Mutating a minibinder against a bacterial HNH endonuclease motif protein

The target is a bacterial HNH endonuclease signature motif containing protein, or possibly one domain of it.

Target sequence: MNFPLASSWFIQKQYISLLRKQFNSSSRKNFLKNLSDSAKKVSTLKKYGFSDLEIAEIQNGKLPNQSWQVHHIKPLDDGGTNAFENLTLIRTNPYHAALTNAQNTMTKGMKAGDVKVLDWPMIDIDIYPPLE

Starting binder, the first template: MLTTADLAREAAARNGGFARVRIRLLADTRREYSAEVQLIDADGRPLSEIHRIDIHKNPRDPDRARRAQSALFLAIQDWLEGRATGPTTTIYLR

The predicted pose of the binder on its target:
């Protein structure tokens, strides 16, 4: 039995799991607080269109509402980090759950030669801070 | 001339925000995960050319099936958003 490749894969998988735990427990919260920790940053959020209630949630390290998520620009599985420059706040339209469902089911139960038709949601994605 | 992204957005506008995609699975082996995709209308008529997606798995990766599925999903998303370059997307998973 050759363990070196399986060991390396297992160690890498554990490291990514630790990064996800760090993200869930601290990095996400700190990123949100950083977006809103000065009067100038709050003013920028207001100009973008966040309400006072939504900004108060962000200042508490919480999402402004259920339509927003903190997203890794480079996924952790692909060598990304929890550094703030690799994080962004994204808003998806109400089809986000449908997109996740399409991902989970797209070839489920298929064999080679099979054909399936899917309804694929065309979502617009808003990000904060906006690109340039 | 309309791009795939333009056609997908037009189709979605007529179908409650959803583009209808036909997927033909070509291969799902230890080493390969390949499919053809095509945008279709409500009657099943082709709206786009067929786009081929070839994913080469790492056969030593115990998570290869999940990673290949995620890669196919992202390739379809890229294609529908106009980021595919040419008639075939080829991905080599490490």
């Amino acid at each position: 039995m050759n363990f070196p490749l399986a060991s390396s894969w297992f160690i890498q998988k554990q490291y990514i799991s630790l990064l996800r735990k760090q993200f869930n427990s601290s990095s996400r919260k700190n990123f949100l607080k950083n977006l809103s920790d000065s009067a100038k940053k709050v003013s920028t959020l207001k100009k973008y269109g966040f309400s006072d209630l939504e900004i108060a949630e962000i200042q508490n390290g919480k999402l402004p509402n259920q339509s927003w998520q903190v997203h890794h620009i480079k996924p952790l599985d692909d060598g990304g980090t929890n550094a703030f420059e690799n994080l962004t706040l994204i808003r998806t339209n109400p089809y986000h759950a449908a997109l996740t469902n399409a991902q989970n089911t797209m070839t489920k139960g298929m064999k080679a030669g099979d054909v399936k038709v899917l309804d694929w949601p065309m979502i617009d994605i808003d990000i904060y801070p906006p690109l340039e | 001339m309309l791009t795939t992204a333009d056609l997908a957005r037009e189709a979605a506008a007529r179908n409650g925000g959803f583009a209808r995609v036909r997927i033909r699975l070509l291969a799902d082996t230890r080493r390969e995960y390949s499919a053809e995709v095509q945008l279709i209308d409500a009657d099943g008529r082709p709206l786009s050319e067929i786009h081929r997606i070839d994913i080469h798995k790492n056969p030593r990766d115990p998570d290869r099936a999940r990673r290949a599925q995620s890669a196919l999903f992202l390739a379809i998303q890229d294609w529908l958003e106009g980021r595919a370059t040419g008639p075939t997307t080829t991905i080599y998973l490490r």

All structures and effects on binding described here come from computation rather than experiment.

What does I91V do in the binder's fourth strand, where I91 has no lasting contact with the target?

Prediction: The mutation is predicted to be harmless. V91 makes no steady contact either, and the template stays.

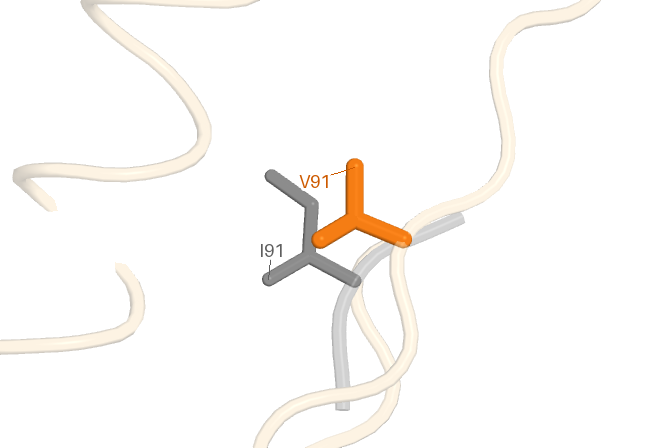
I91V, with no target residue close enough to draw; close-ups show the old side chain in gray, the new one in orange and target residues in blue. The close-ups each come from a single predicted structure, whose polar contacts are dashed; only those that persist from model to model count as bonds in the text.

How does R60Q fare, given that the binder's loop residue R60 holds no stable target contact?

Prediction: Predicted binding is unchanged. Q60 is equally unengaged, so the positive charge seems dispensable.

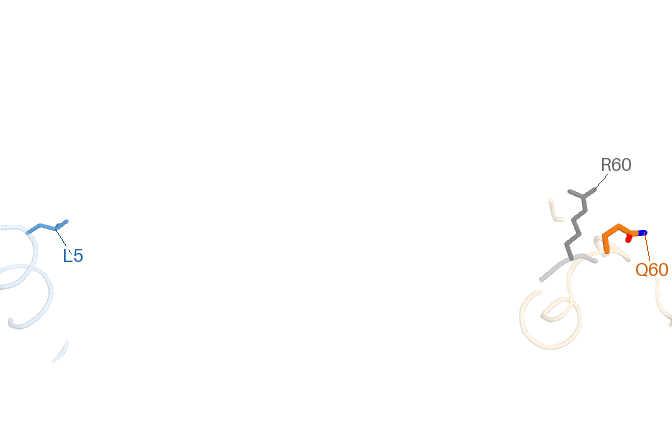
R60Q with target L5.

Binder G16, in a loop, hydrogen-bonds through its backbone to target Y95. What happens with G16N?

Prediction: The mutant is predicted to bind about as tightly as the template. N16 keeps the bond, which needs no particular side chain.

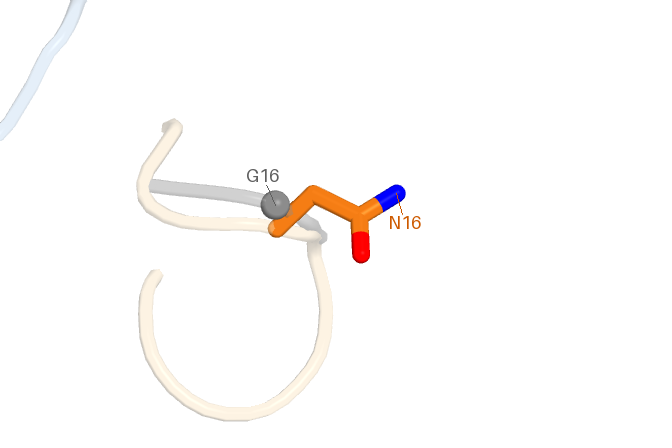
G16N, with no target residue within drawing range.

What about N15S, at the neighboring binder residue, which only grazes target D119?

Prediction: There is no real change in predicted binding. The shorter serine loses that touch, which probably contributed little.

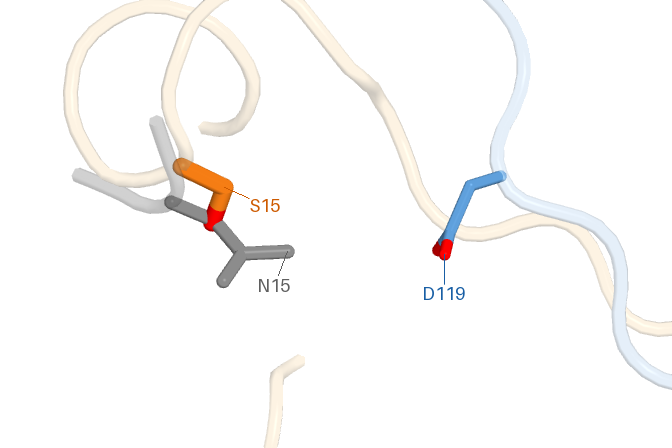
N15S with target D119.

Does T4V matter in the binder's first helix, where T4 has no steady partner on the target?

Prediction: It is predicted to be harmless. V4 finds no partner either, and the bond from binder G16 to target Y95 disappears without evident cost.

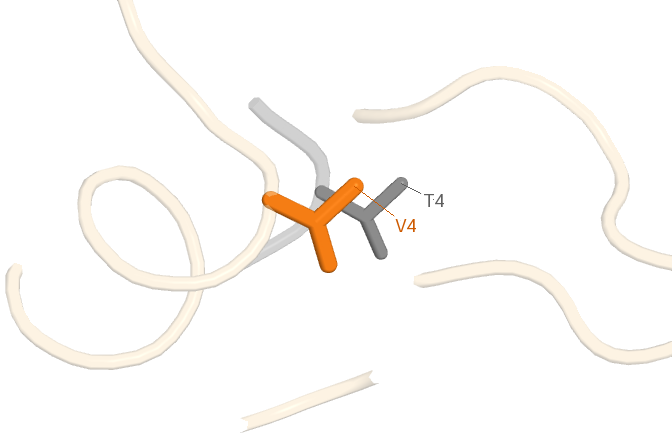
T4V, with no target residue near enough to show.

Binder F73, in the second helix, packs against target L99, Q103, M106 and W120. What follows from F73V?

Prediction: Predicted binding stays about level. V73 reaches only Q103 and W120, while binder G16 and F18 let go of target Y95, and F18 also leaves A98. The contacts do not explain why these losses are tolerated.

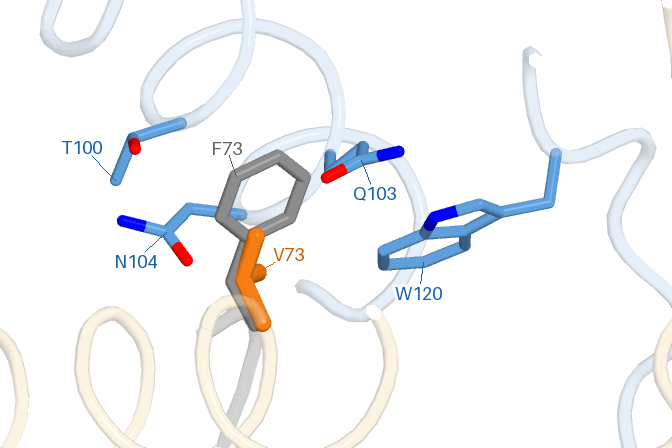
F73V with target T100, Q103, N104 and W120, the old binder overlaid on the new pose.

What does L7R+R22E+I55V do? Binder R22, in the first strand, lies against target V115 and V117, while L7 in the first helix and I55 in the third strand make no steady contact.

Prediction: This mutant is predicted to bind far more tightly and becomes the template. E22 rests on the same valines, and R7 and V55 remain unengaged. Elsewhere, binder G17 trades its backbone bond with target M122 for one with Y128, F18 gains target P94, and V21 gains target W120. Binder R20 loses its salt bridge to target D119, and L25 its packing on target A112. The binder may sit better overall, but no single mutation can be credited.

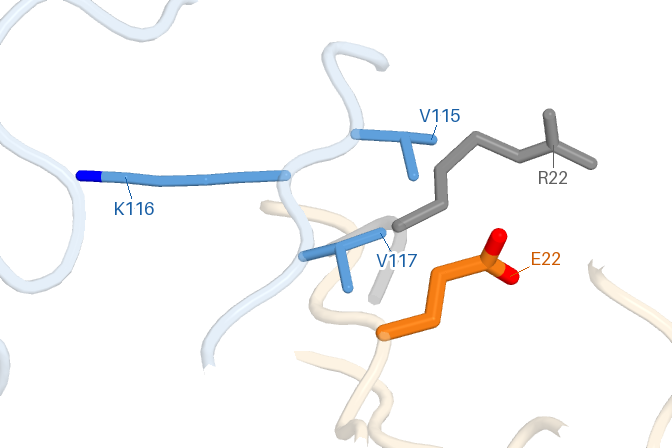
R22E with target V115, K116 and V117.

In the second helix, binder L74 packs against target P75 and D78. How does L74F compare?

Prediction: Predicted binding is weaker, so leucine stays. F74 keeps both contacts and adds target K74. Perhaps the rigid ring fits this charged loop less comfortably, despite touching more of it.

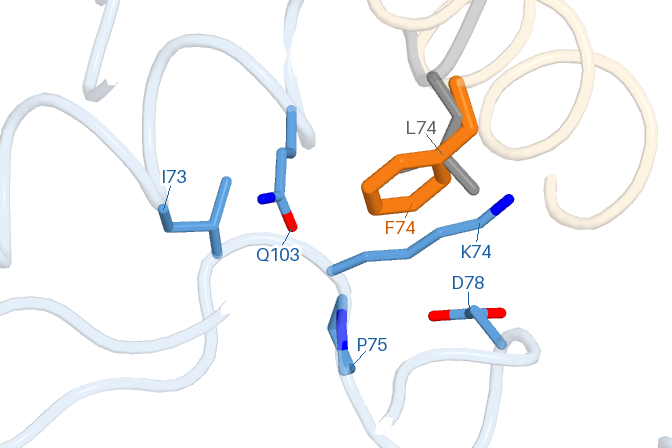
L74F with target I73, K74, P75, D78 and Q103.

Binder E81, late in the same helix, just brushes target I123. What comes of E81A?

Prediction: The mutation is predicted to be helpful and joins the template. A81 lightly touches target M122, while binder A19 stops packing there. The gain may come from removing an unpaired charge beside nonpolar residues, since no substantial contact is added.

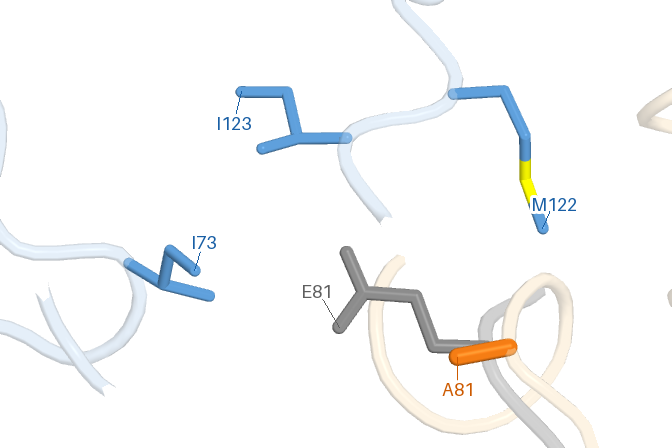
E81A with target I73, M122 and I123.

Binder F73 now lies against target L99, A102, Q103, M106 and W120. What is the effect of F73I?

Prediction: Predicted binding is sharply reduced, and the template stands. Isoleucine loses L99 and A102. Binder R20 regains its bridge to target D119, and binder I23 and Q77 pick up target M106 and W120 respectively, without compensating. The ring's reach may matter in this template, but valine was tolerated in the earlier one, so size alone is not the explanation.

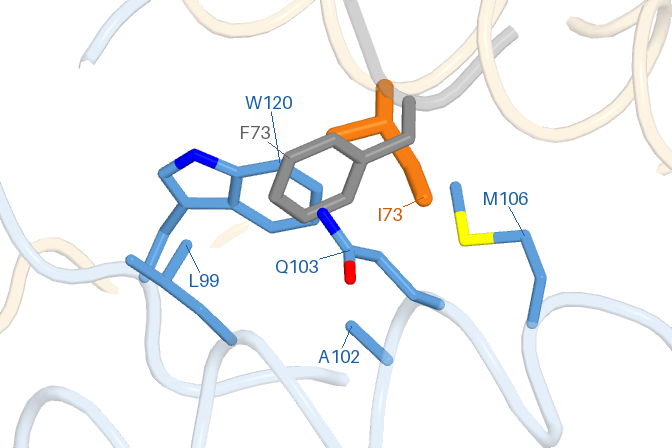
F73I with target L99, A102, Q103, M106 and W120.

What about Q77R, where the second helix's Q77 hydrogen-bonds to the backbone of target I73?

Prediction: The mutant is predicted to bind much more weakly and is dropped. R77 keeps the bond and also packs against target I73. Binder A19 returns to target M122, but binder L74 loses target P75. A long, positive side chain near target K74 may unsettle this edge.

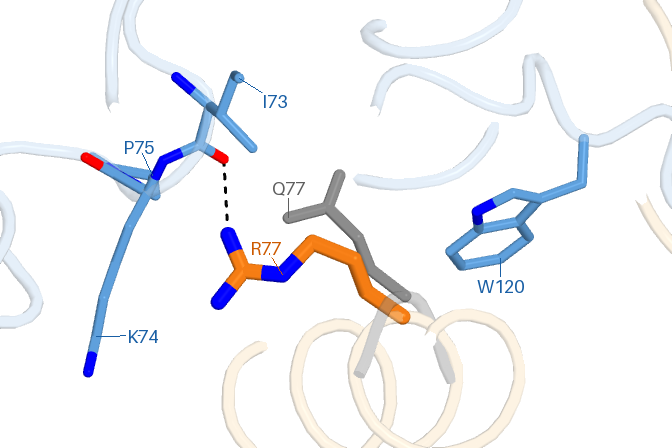
Q77R with target I73, K74, P75 and W120.

Binder L80, also in the second helix, rests on target W120 and M122. How does L80S fare?

Prediction: Predicted binding is essentially unchanged, and the template keeps leucine. Serine touches only M122, suggesting that packing on W120 from this position is optional.

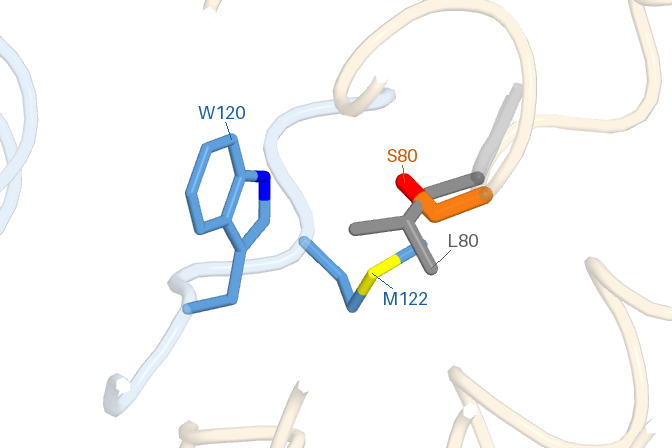
L80S with target W120 and M122.

Does L26F make a difference in the first strand, where binder L26 only skims target A112?

Prediction: It is predicted to be harmless but is not adopted. The ring also just skims A112, so its extra bulk apparently goes unused.

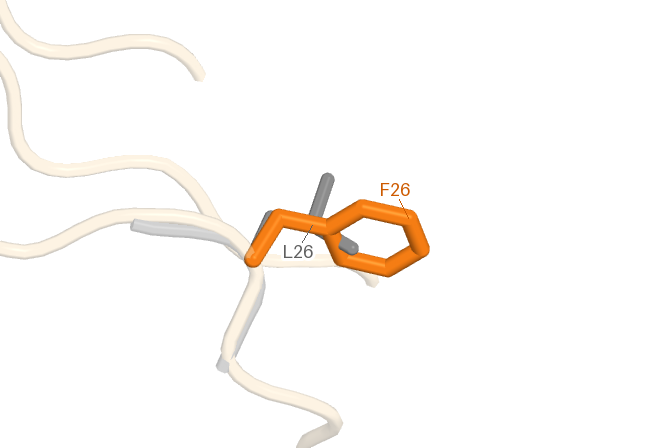
L26F, with no target residue close enough to appear.

What happens with L25V+L72M+F73P? Binder L25, in the first strand, packs against target T107, M110, K111 and A112 and pairs its backbone with G113 and D114. In the second helix, L72 touches target M106, and F73 covers target L99, A102, Q103, M106 and W120.

Prediction: Predicted binding is far weaker, leaving the template in place. V25 loses T107, M72 has no steady contact, and P73 retains only Q103 and W120. Binder Y33 loses its hydrogen bond to target T107, V21 leaves target W120, and E22 leaves target V117, although binder A12, G17 and A19 pick up target M122. Proline may distort the helix, but the blame cannot be assigned to one mutation.

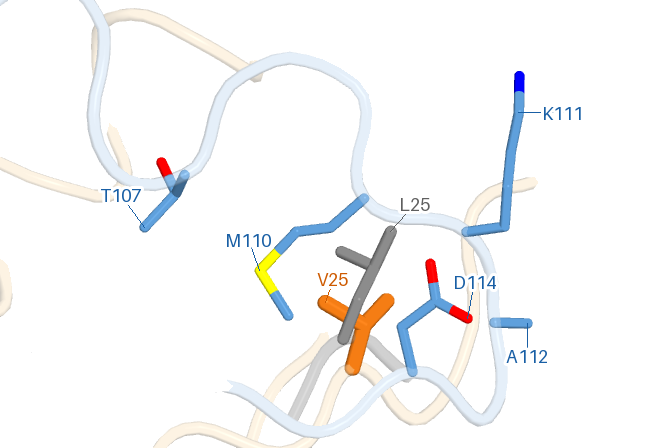
L25V with target T107, M110, K111, A112 and D114.

In the first helix, binder A12 makes only glancing contact with target M122. What does A12V do?

Prediction: Predicted binding is improved, making this the template. V12 packs against target P130, binder R9 settles onto target M122, and binder R20 again forms a salt bridge with target D119. Valine probably fills nonpolar space that alanine cannot reach.

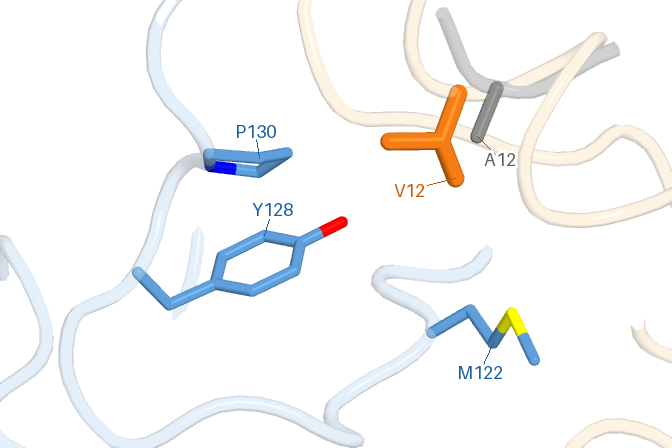
A12V with target M122, Y128 and P130.

How does F18M+V21I+L80Q compare? The binder's loop residue F18 contacts target P94, Y95, A98, D119, W120 and P121. First-strand V21 pairs its backbone with target L118 and, like L80 in the second helix, packs against target W120.

Prediction: The combination is predicted to be very harmful and is set aside. M18 loses P94 and A98, I21 keeps valine's contacts, and Q80 adds M122. Binder A8 and R9 leave target M122, and R9 loses a salt bridge to target D124. Gains elsewhere, including hydrogen bonds from binder N15 to target D119 and from binder Q77 to target W120, fall short. Losing the broad ring is a plausible cause, though F18M is not tested alone.

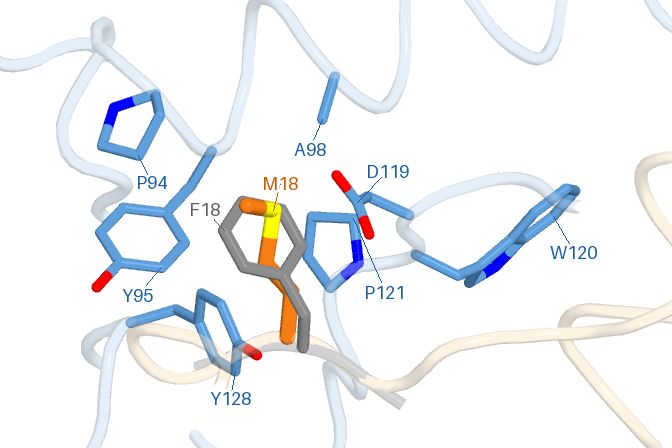
F18M with target P94, Y95, A98, D119, W120, P121 and Y128.

What results from L80M, with binder L80 now packing only against target W120?

Prediction: Predicted binding holds steady, and the template remains. Methionine adds M122 to no evident benefit. Together with the serine result, this suggests a tolerant position.

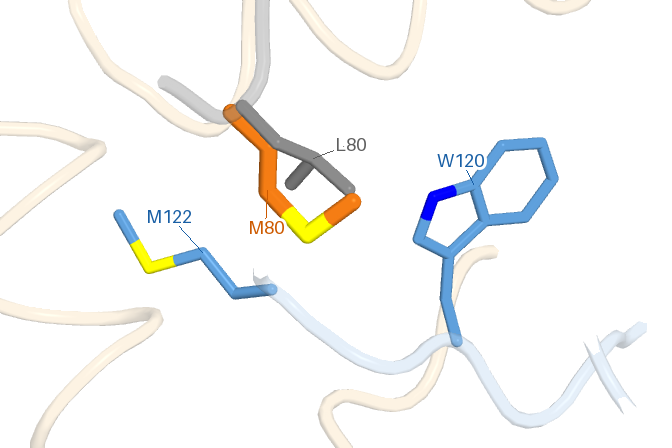
L80M with target W120 and M122.

The best design carries L7R+A12V+R22E+I55V+E81A and is predicted to bind far more tightly than the starting binder.

Final sequence: MLTTADRAREAVARNGGFARVEIRLLADTRREYSAEVQLIDADGRPLSEIHRIDVHKNPRDPDRARRAQSALFLAIQDWLAGRATGPTTTIYLR

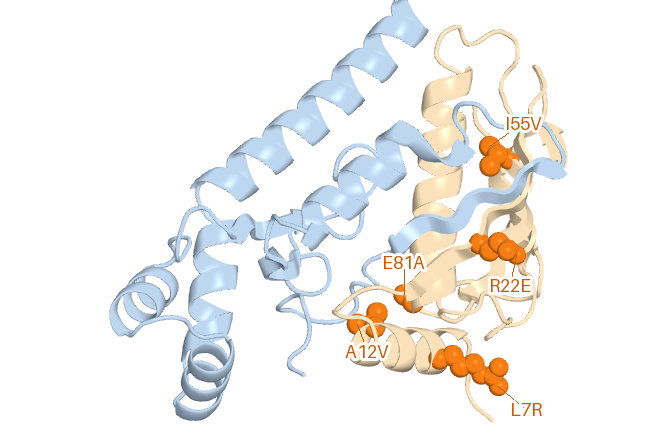
The final complex, with the target in pale blue, the binder in pale orange and the changed side chains as orange spheres.

What does this target want from a binder? The predictions favor a strand whose backbone, at binder positions 19, 21, 23 and 25, pairs along the target from W120 to G113. Around it they favor broad hydrophobic side chains: binder F18 against target P94, Y95 and A98, binder L25 against target T107 and M110, and binder F73 between target L99, M106 and W120. The support for F18 and L25 comes from combined mutants, and that for F73 depends on the template.

At the edges, the predictions favor valine at binder position 12 against target P130, alanine at 81, leucine at 74 and glutamine at 77, with R7, E22 and V55 kept as a set. Binder R9 and R20 supply modelled salt bridges to target D124 and D119. Positions 26 and 80 appear forgiving. The substitutions to avoid are phenylalanine at 74, arginine at 77, and isoleucine or probably proline at 73.